Scientist: A methionine juts from a helix of our target, a GrpB family protein from Dermabacter, and meets phenylalanines on a 68-residue minibinder.

The target sequence: MAIHLSEYSESWVGDFMGVATTLVDALDGHGGQGIEHIGATSVPGMVARPIIDIAVVAAPLALDEACEALAPLGYVAGGDRQEGEGYRKLNTPTSGVLHSLTVFDEGSPLLHASVAARQVLMNSPELVAEFSGYKRGLAFTGAIDVDEYRRAKAPMFQKVLREAGMDEDALTSLAASF

The starting binder: MYRASFRRDEDGRFRFILIGDDDDDDDLEDGFYALAQAALRGRVVVDAATRRRLDAAVERREARRRRR

Predicted complex (target, then binder):
Amino acid sequence: MAIHLSEYSESWVGDFMGVATTLVDALDGHGGQGIEHIGATSVPGMVARPIIDIAVVAAPLALDEACEALAPLGYVAGGDRQEGEGYRKLNTPTSGVLHSLTVFDEGSPLLHASVAARQVLMNSPELVAEFSGYKRGLAFTGAIDVDEYRRAKAPMFQKVLREAGMDEDALTSLAASF
Amino acid sequence: MYRASFRRDEDGRFRFILIGDDDDDDDLEDGFYALAQAALRGRVVVDAATRRRLDAAVERREARRRRR
Repeated sequence: MAIHLSEYSESWVGDFMGVATTLVDALDGHGGQGIEHIGATSVPGMVARPIIDIAVVAAPLALDEACEALAPLGYVAGGDRQEGEGYRKLNTPTSGVLHSLTVFDEGSPLLHASVAARQVLMNSPELVAEFSGYKRGLAFTGAIDVDEYRRAKAPMFQKVLREAGMDEDALTSLAASF
Repeated sequence: MYRASFRRDEDGRFRFILIGDDDDDDDLEDGFYALAQAALRGRVVVDAATRRRLDAAVERREARRRRR
């Protein structure tokens, strides 16, 4: 199956707003501290799979409570555990806007890395162009599946995190989460 | 160019934050429409500038629905 990439669209911000707005009522009183648009669709000019990556930020000790609060909306733990230190990636409902959702505690290293990467890319059109060209090269071959695509992007993501000032020990610790 | 987020304020309610400007908010219309409904229910706090953009987006969407 070929990887489908899209040019950046400002409608992705609107898509984030729509999904995130549905989360507000569920998170109220259950430790939700924030909802952020992360990942490639949050970066102007970035070529991306058109999947809205959403970070829900939970108060200290509220990670699992926040996840549980989202279950009535259809966000549930997957068959394969998608969790790590300070985060839980949830399976998303299949209707509506295509998105991913991860609940992070506010101290999560992966959350901080995701936000730092977004900031570096928002400030560097050159790096955005480089990353976008790299993605197009991977997709053009047509020979890789989604997991291979994700893994093949890791060197560029690590380059972005180095630009954000992340040291090699931190990069190594996060590598499995990419 | 836009960046949107929701962050909890001191009253325990989510505040919508939109950074950036553009000549044309049409790309955000569905998001603004959803946000307007949450703001009417008192579930999301928005500043005055954002409220004006929400109201404009709602008006545009309702006008298009009337023409269909």

Colleague: The structures and binding outcomes here are all predictions, with no measured affinities behind them. Each mutant is compared with the template, the best binder so far.

Scientist: True or false: the D27A mutant and the starting binder bind about equally?

Colleague: False; the mutant is predicted to bind better and becomes the template. D27, in the binder's first helix, presses against target E10, acid against acid. Alanine keeps the contact without the charge, probably easing repulsion, although binder D24 now lies near E10.

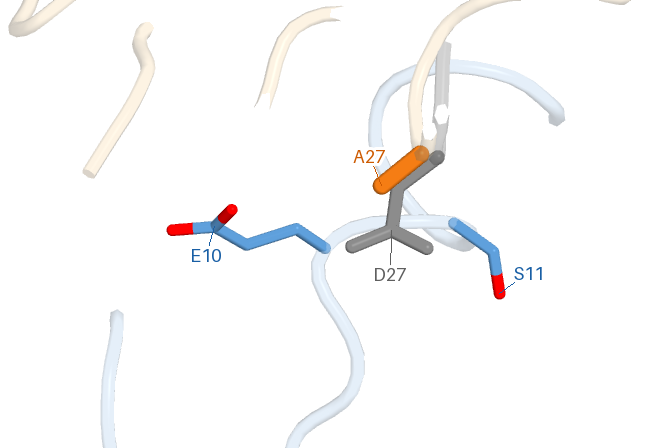
D27A beside target E10 and S11, with the old side chain gray, the new one orange and target residues blue. Each close-up shows one of several predicted models, with close polar atoms joined by dashes; a bond that most other predictions lack is treated as absent in the text.

Scientist: Rank R3D/L28Q/G31N/F32E against the template. Which binds more strongly?

Colleague: The template, by a wide predicted margin. Its helix residues L28 and F32 cover target M17, G31 sits close by, and first-strand R3 touches target M122. The mutant cannot be placed reliably, so its contacts are unknown. Polar groups may suit the greasy methionine poorly, but no single edit can be blamed.

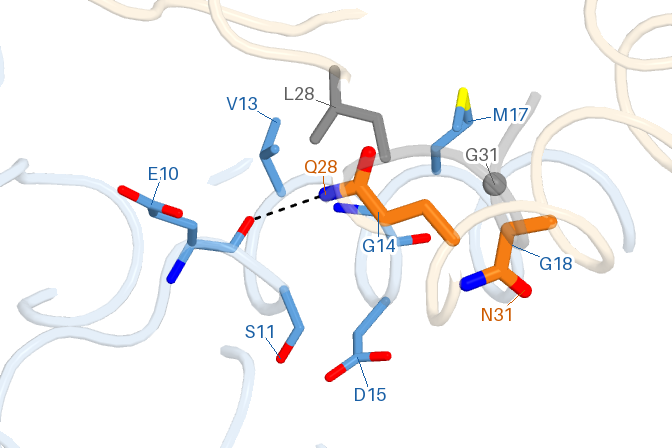
L28Q and G31N with target E10, V13, G14, M17 and G18.

Scientist: Is F14W/L35V/R43K deleterious to binding?

Colleague: No, it is predicted to help, and all three edits carry forward. On the binder's second strand, W14 lays a larger ring on the same target patch, including V24 and G32 through I35. Helix residue V35 rests against target M17, which leucine only grazed. Loop residue K43 keeps the salt bridge to target D25 but loses the one to D28. Snugger nonpolar packing may explain the group's gain.

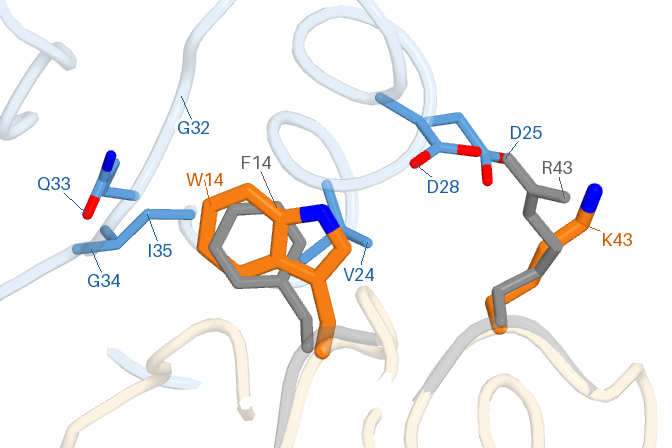
F14W and R43K with target V24, D25, D28 and G32 through I35.

Scientist: I only have budget for mutants that improve binding. Does M1P/D22S/L28T/R53V qualify?

Colleague: It does; predicted binding rises, making this the template. Binder P1 keeps methionine's contact with target P44 and adds Y8 and E10. Loop residue S22 hydrogen-bonds to target E10, where aspartate had no steady partner. Binder T28 retains only M17 of leucine's target contacts, and position 53 makes no lasting contact either way. The new contacts around E10 plausibly help, though none is isolated.

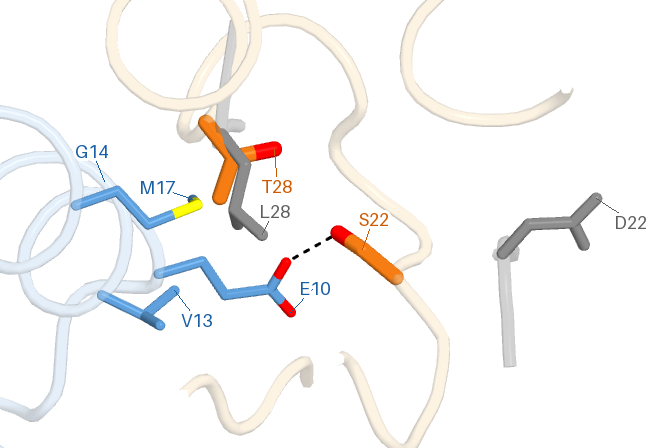
L28T and D22S with target E10, V13, G14 and M17.

Scientist: Would you expect R3Y/S22D/T28D/V35L to destabilise the complex?

Colleague: Yes, the predicted loss is large. Binder D22 gives up the hydrogen bond to target E10, D28 leaves target M17 and approaches acidic D15, and L35 only skims target M17 and T21. Binder Y3 rests on target R118 and M122 without arginine's charge conflict, but any benefit seems swamped.

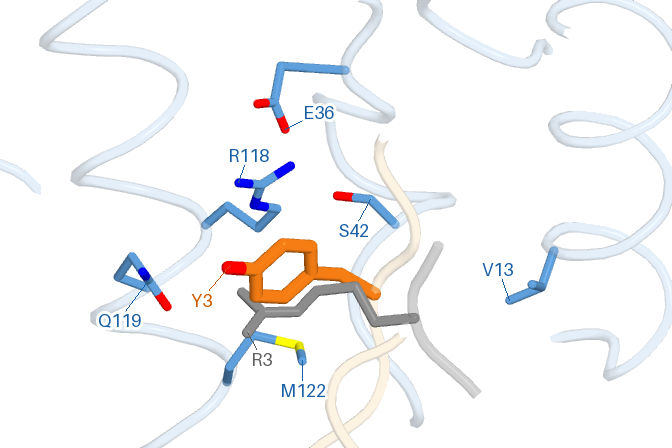
R3Y with target E36, R118, Q119 and M122.

Scientist: Good or bad for binding: A4Q?

Colleague: Bad, in the prediction. A4, on the binder's first strand, tucks against target F16 and M17. Glutamine reaches target V13 and hydrogen-bonds to H37, but both it and binder T28 lose M17. I infer that a new hydrogen bond cannot repay crowding this nonpolar spot.

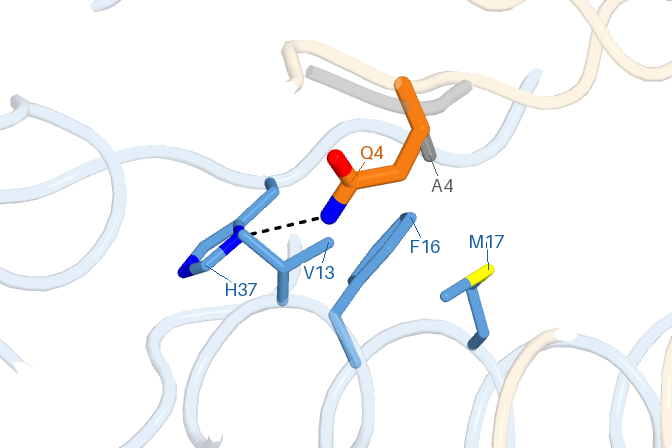
A4Q with target V13, F16, M17 and H37.

Scientist: Suppose I claim R3D/F6G/S22K binds about as well as the template. True or false?

Colleague: False; modelled binding is far worse. Binder F6 spreads its ring over target F16, A20, T21, V24 and I35, whereas glycine keeps only the backbone hydrogen bond to I35. Binder K22 also loses serine's bond to target E10. Binder D3 gains a salt bridge to target R118, evidently too little compensation. The missing ring is my main suspect, though the edits come together.

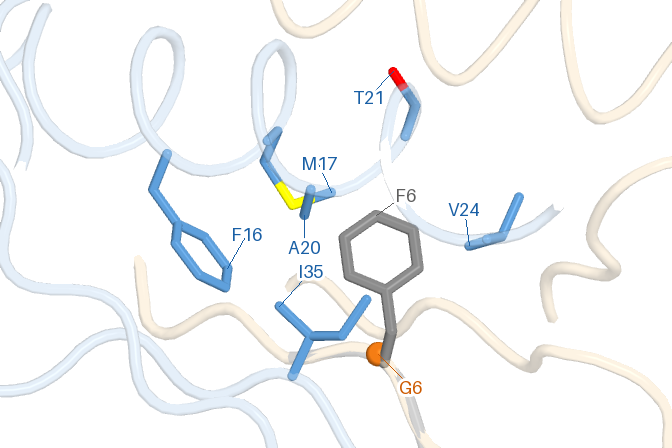
F6G with target F16, M17, A20, T21, V24 and I35.

Scientist: Which binds more strongly, R7L or the template?

Colleague: Neither; they look equivalent in the prediction, so the template stays. On the binder's first strand, R7 forms a salt bridge with target E36 but also sits near positive R118. Leucine merely brushes the target. Losing an attraction and a repulsion together may cancel out.

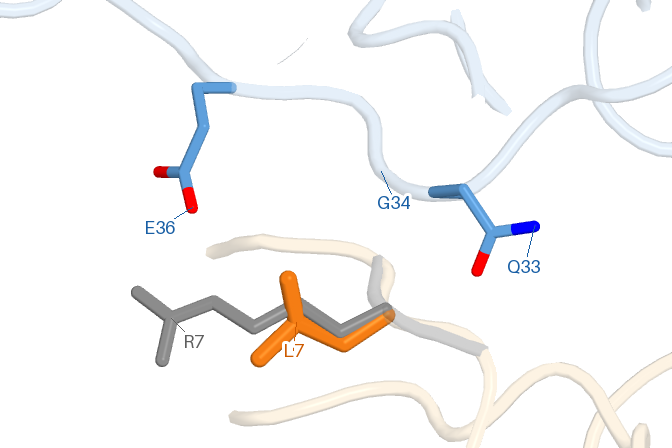
R7L with target Q33, G34 and E36.

Scientist: Does P1V/S5E/K43G/V44A harm binding?

Colleague: Yes, severe harm is predicted. In the template, P1 touches target Y8, E10 and P44, K43 pairs with target D25, V44 meets target V24, and S5 lies near target E36. The edits could strip those loop contacts and bring acids together, but the mutant has no trustworthy bound arrangement to confirm that.

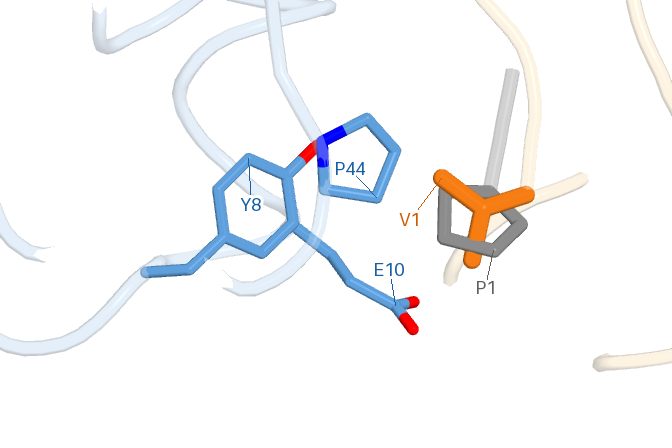
P1V with target Y8, E10 and P44.

Scientist: If I pay only for better binding, does A4V/A34F/V44Y make the cut?

Colleague: It doesn't; computed binding falls. Binder V4 adds target V13, F34 settles onto target T21, and Y44 keeps target V24. Meanwhile binder F6 loses its packing against target I35, and binder V35 loses M17 and T21. The combined bulk may displace packing that already fits.

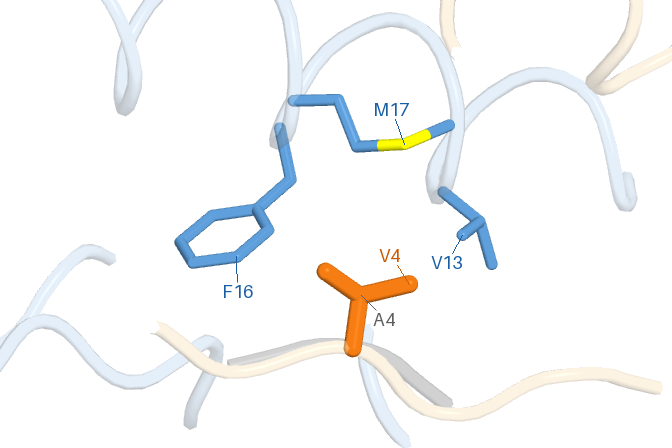
A4V with target V13, F16 and M17.

Scientist: Should G31T make the complex less stable?

Colleague: Yes, that is the prediction. Binder G31 faces target G14, M17 and G18, helix against helix, with only light contact. Threonine presses on G14 and M17, but binder V35 loses M17 and T21, and binder F6 loses T21. A side chain here seems to wedge the helices apart.

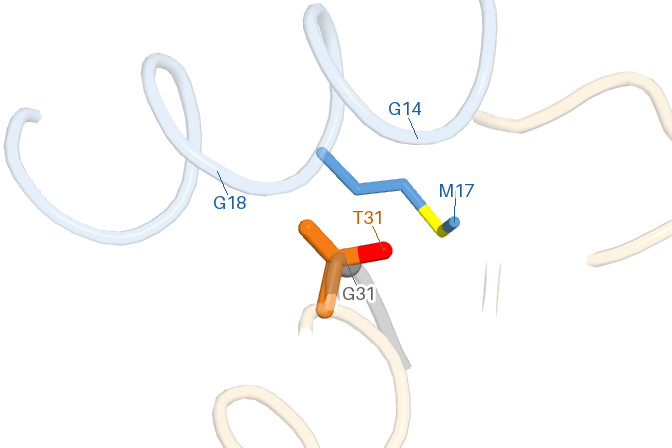
G31T with target G14, M17 and G18.

Scientist: Is R8K good or bad for binding?

Colleague: Neither, as modelled, and the template keeps R8. Either residue on this binder strand lies against target Q33 and shares a backbone hydrogen bond with it, an interaction that needs no particular charged tip.

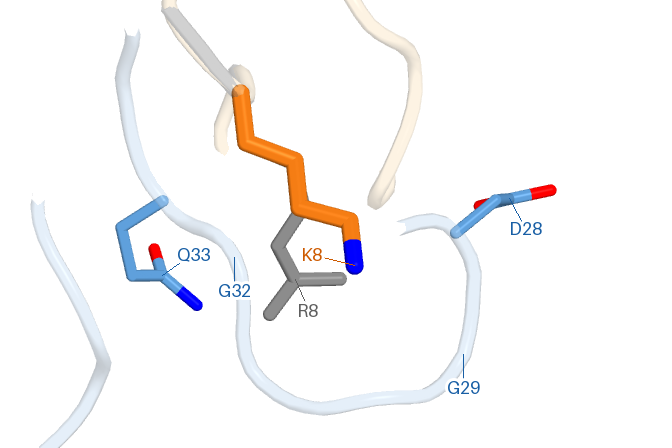
R8K with target D28, G29, G32 and Q33.

Scientist: True or false: R7F/G31A/F32G/R41I and the template bind about equally?

Colleague: False; the mutant is predicted to be much weaker. Removing the binder's F32 ring leaves little contact there with target M17. Binder A31 meets target G14 and M17 while V35 loses its packing, echoing G31T. Binder F7 drops the salt bridge to target E36, and position 41 has no steady contact before or after. Disruption around M17 is the likeliest reading.

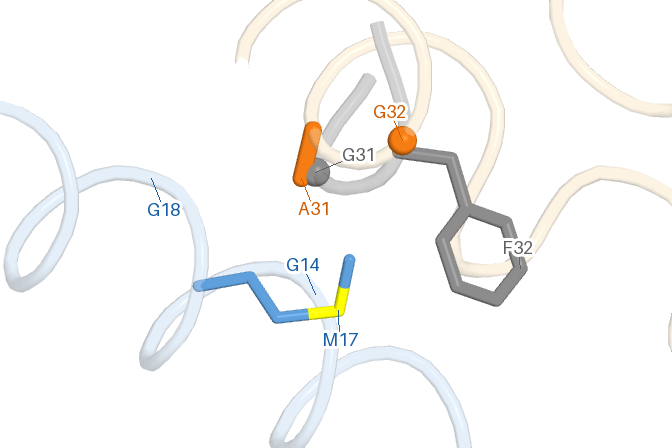
G31A and F32G with target G14, M17 and G18.

Scientist: How does A4I/S5T/A27V/R41Y rank against the template?

Colleague: The template is predicted to bind more strongly. Binder I4 adds target V13, T5 leans on target E36, and V27 adds target S11, while Y41 finds no steady partner. Binder P1, however, loses target Y8 and E10. Enlarging position 4 again accompanies a loss, though other edits may contribute.

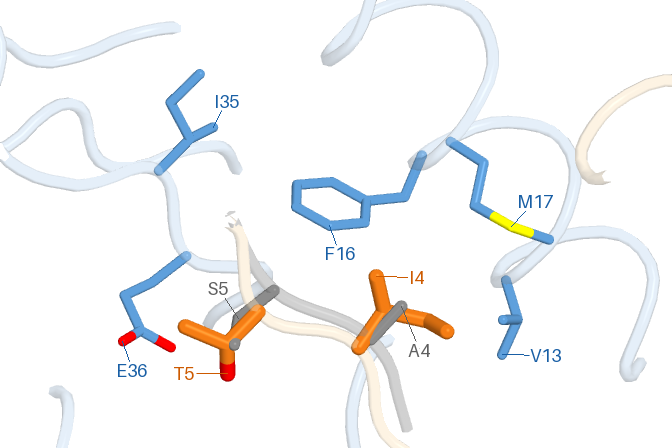
A4I and S5T with target V13, F16, M17, I35 and E36.

Scientist: Is S5T alone deleterious?

Colleague: No, it is computed to be neutral and isn't kept. Serine on this binder strand hardly engages the target, while threonine hydrogen-bonds to target E36 and the I35 backbone. The contacts don't explain why that brings no gain.

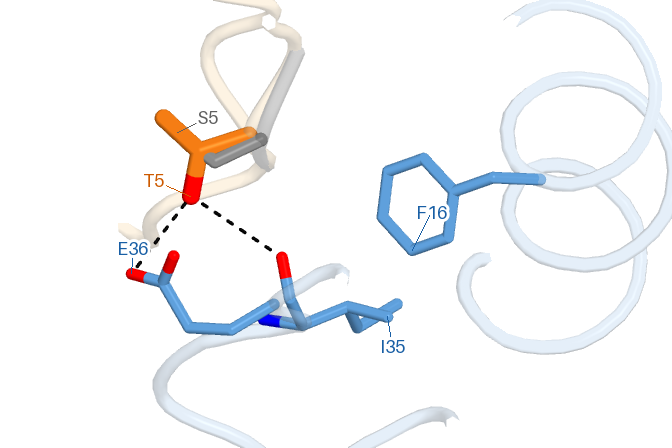
S5T with target F16, I35 and E36.

Scientist: Does S5D earn a place in a budget reserved for improved binding?

Colleague: It doesn't; predicted binding is flat. Aspartate makes firmer contact with target E36 than serine does, bringing like charges together, while binder R7 no longer sits close to target R118. Those effects might offset each other.

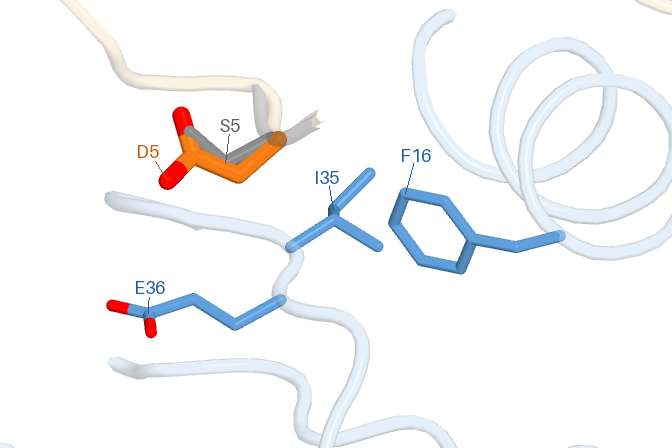
S5D with target F16, I35 and E36.

Scientist: Which design is best overall?

Colleague: The template carrying M1P/F14W/D22S/D27A/L28T/L35V/R43K/R53V. It is predicted to bind far better than the start, with a confidently modelled interface.

Its sequence: PYRASFRRDEDGRWRFILIGDSDDDDATEDGFYAVAQAALRGKVVVDAATRRVLDAAVERREARRRRR

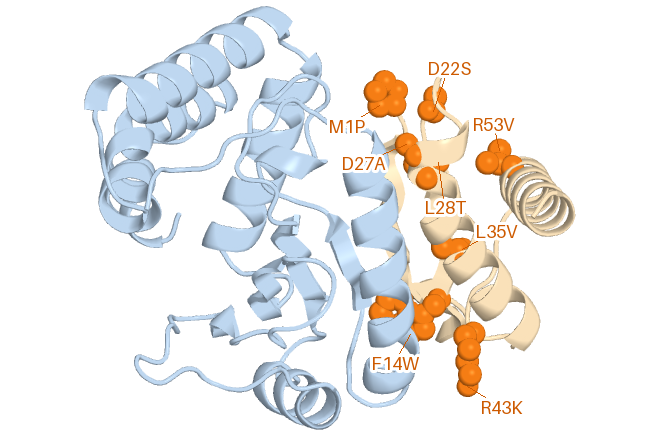
The whole final complex, with the target pale blue, the binder pale orange and side chains that differ from the start as orange spheres.

Scientist: So what does this target want from a binder?

Colleague: The predictions favor a strand whose backbone pairs with target Q33 and I35, with aromatic binder residues F6 and W14 covering the patch around target V24. They favor surrounding target M17 with binder F16, F32, T28 and V35, while binder A4 and G31 stay tiny. Near target E10, the preferred binder residues are uncharged: P1, A27 and the hydrogen-bond donor S22. Binder K43 and V44 meet target D25 and V24, though their separate worth is unknown, and binder positions 5, 7 and 8 tolerate the single edits tried.

The predictions disfavor an acid at binder position 27, added bulk at 4 or 31, and combinations that remove the ring at 6 or 32. An extra contact is not expected to help if it costs the packing around target M17.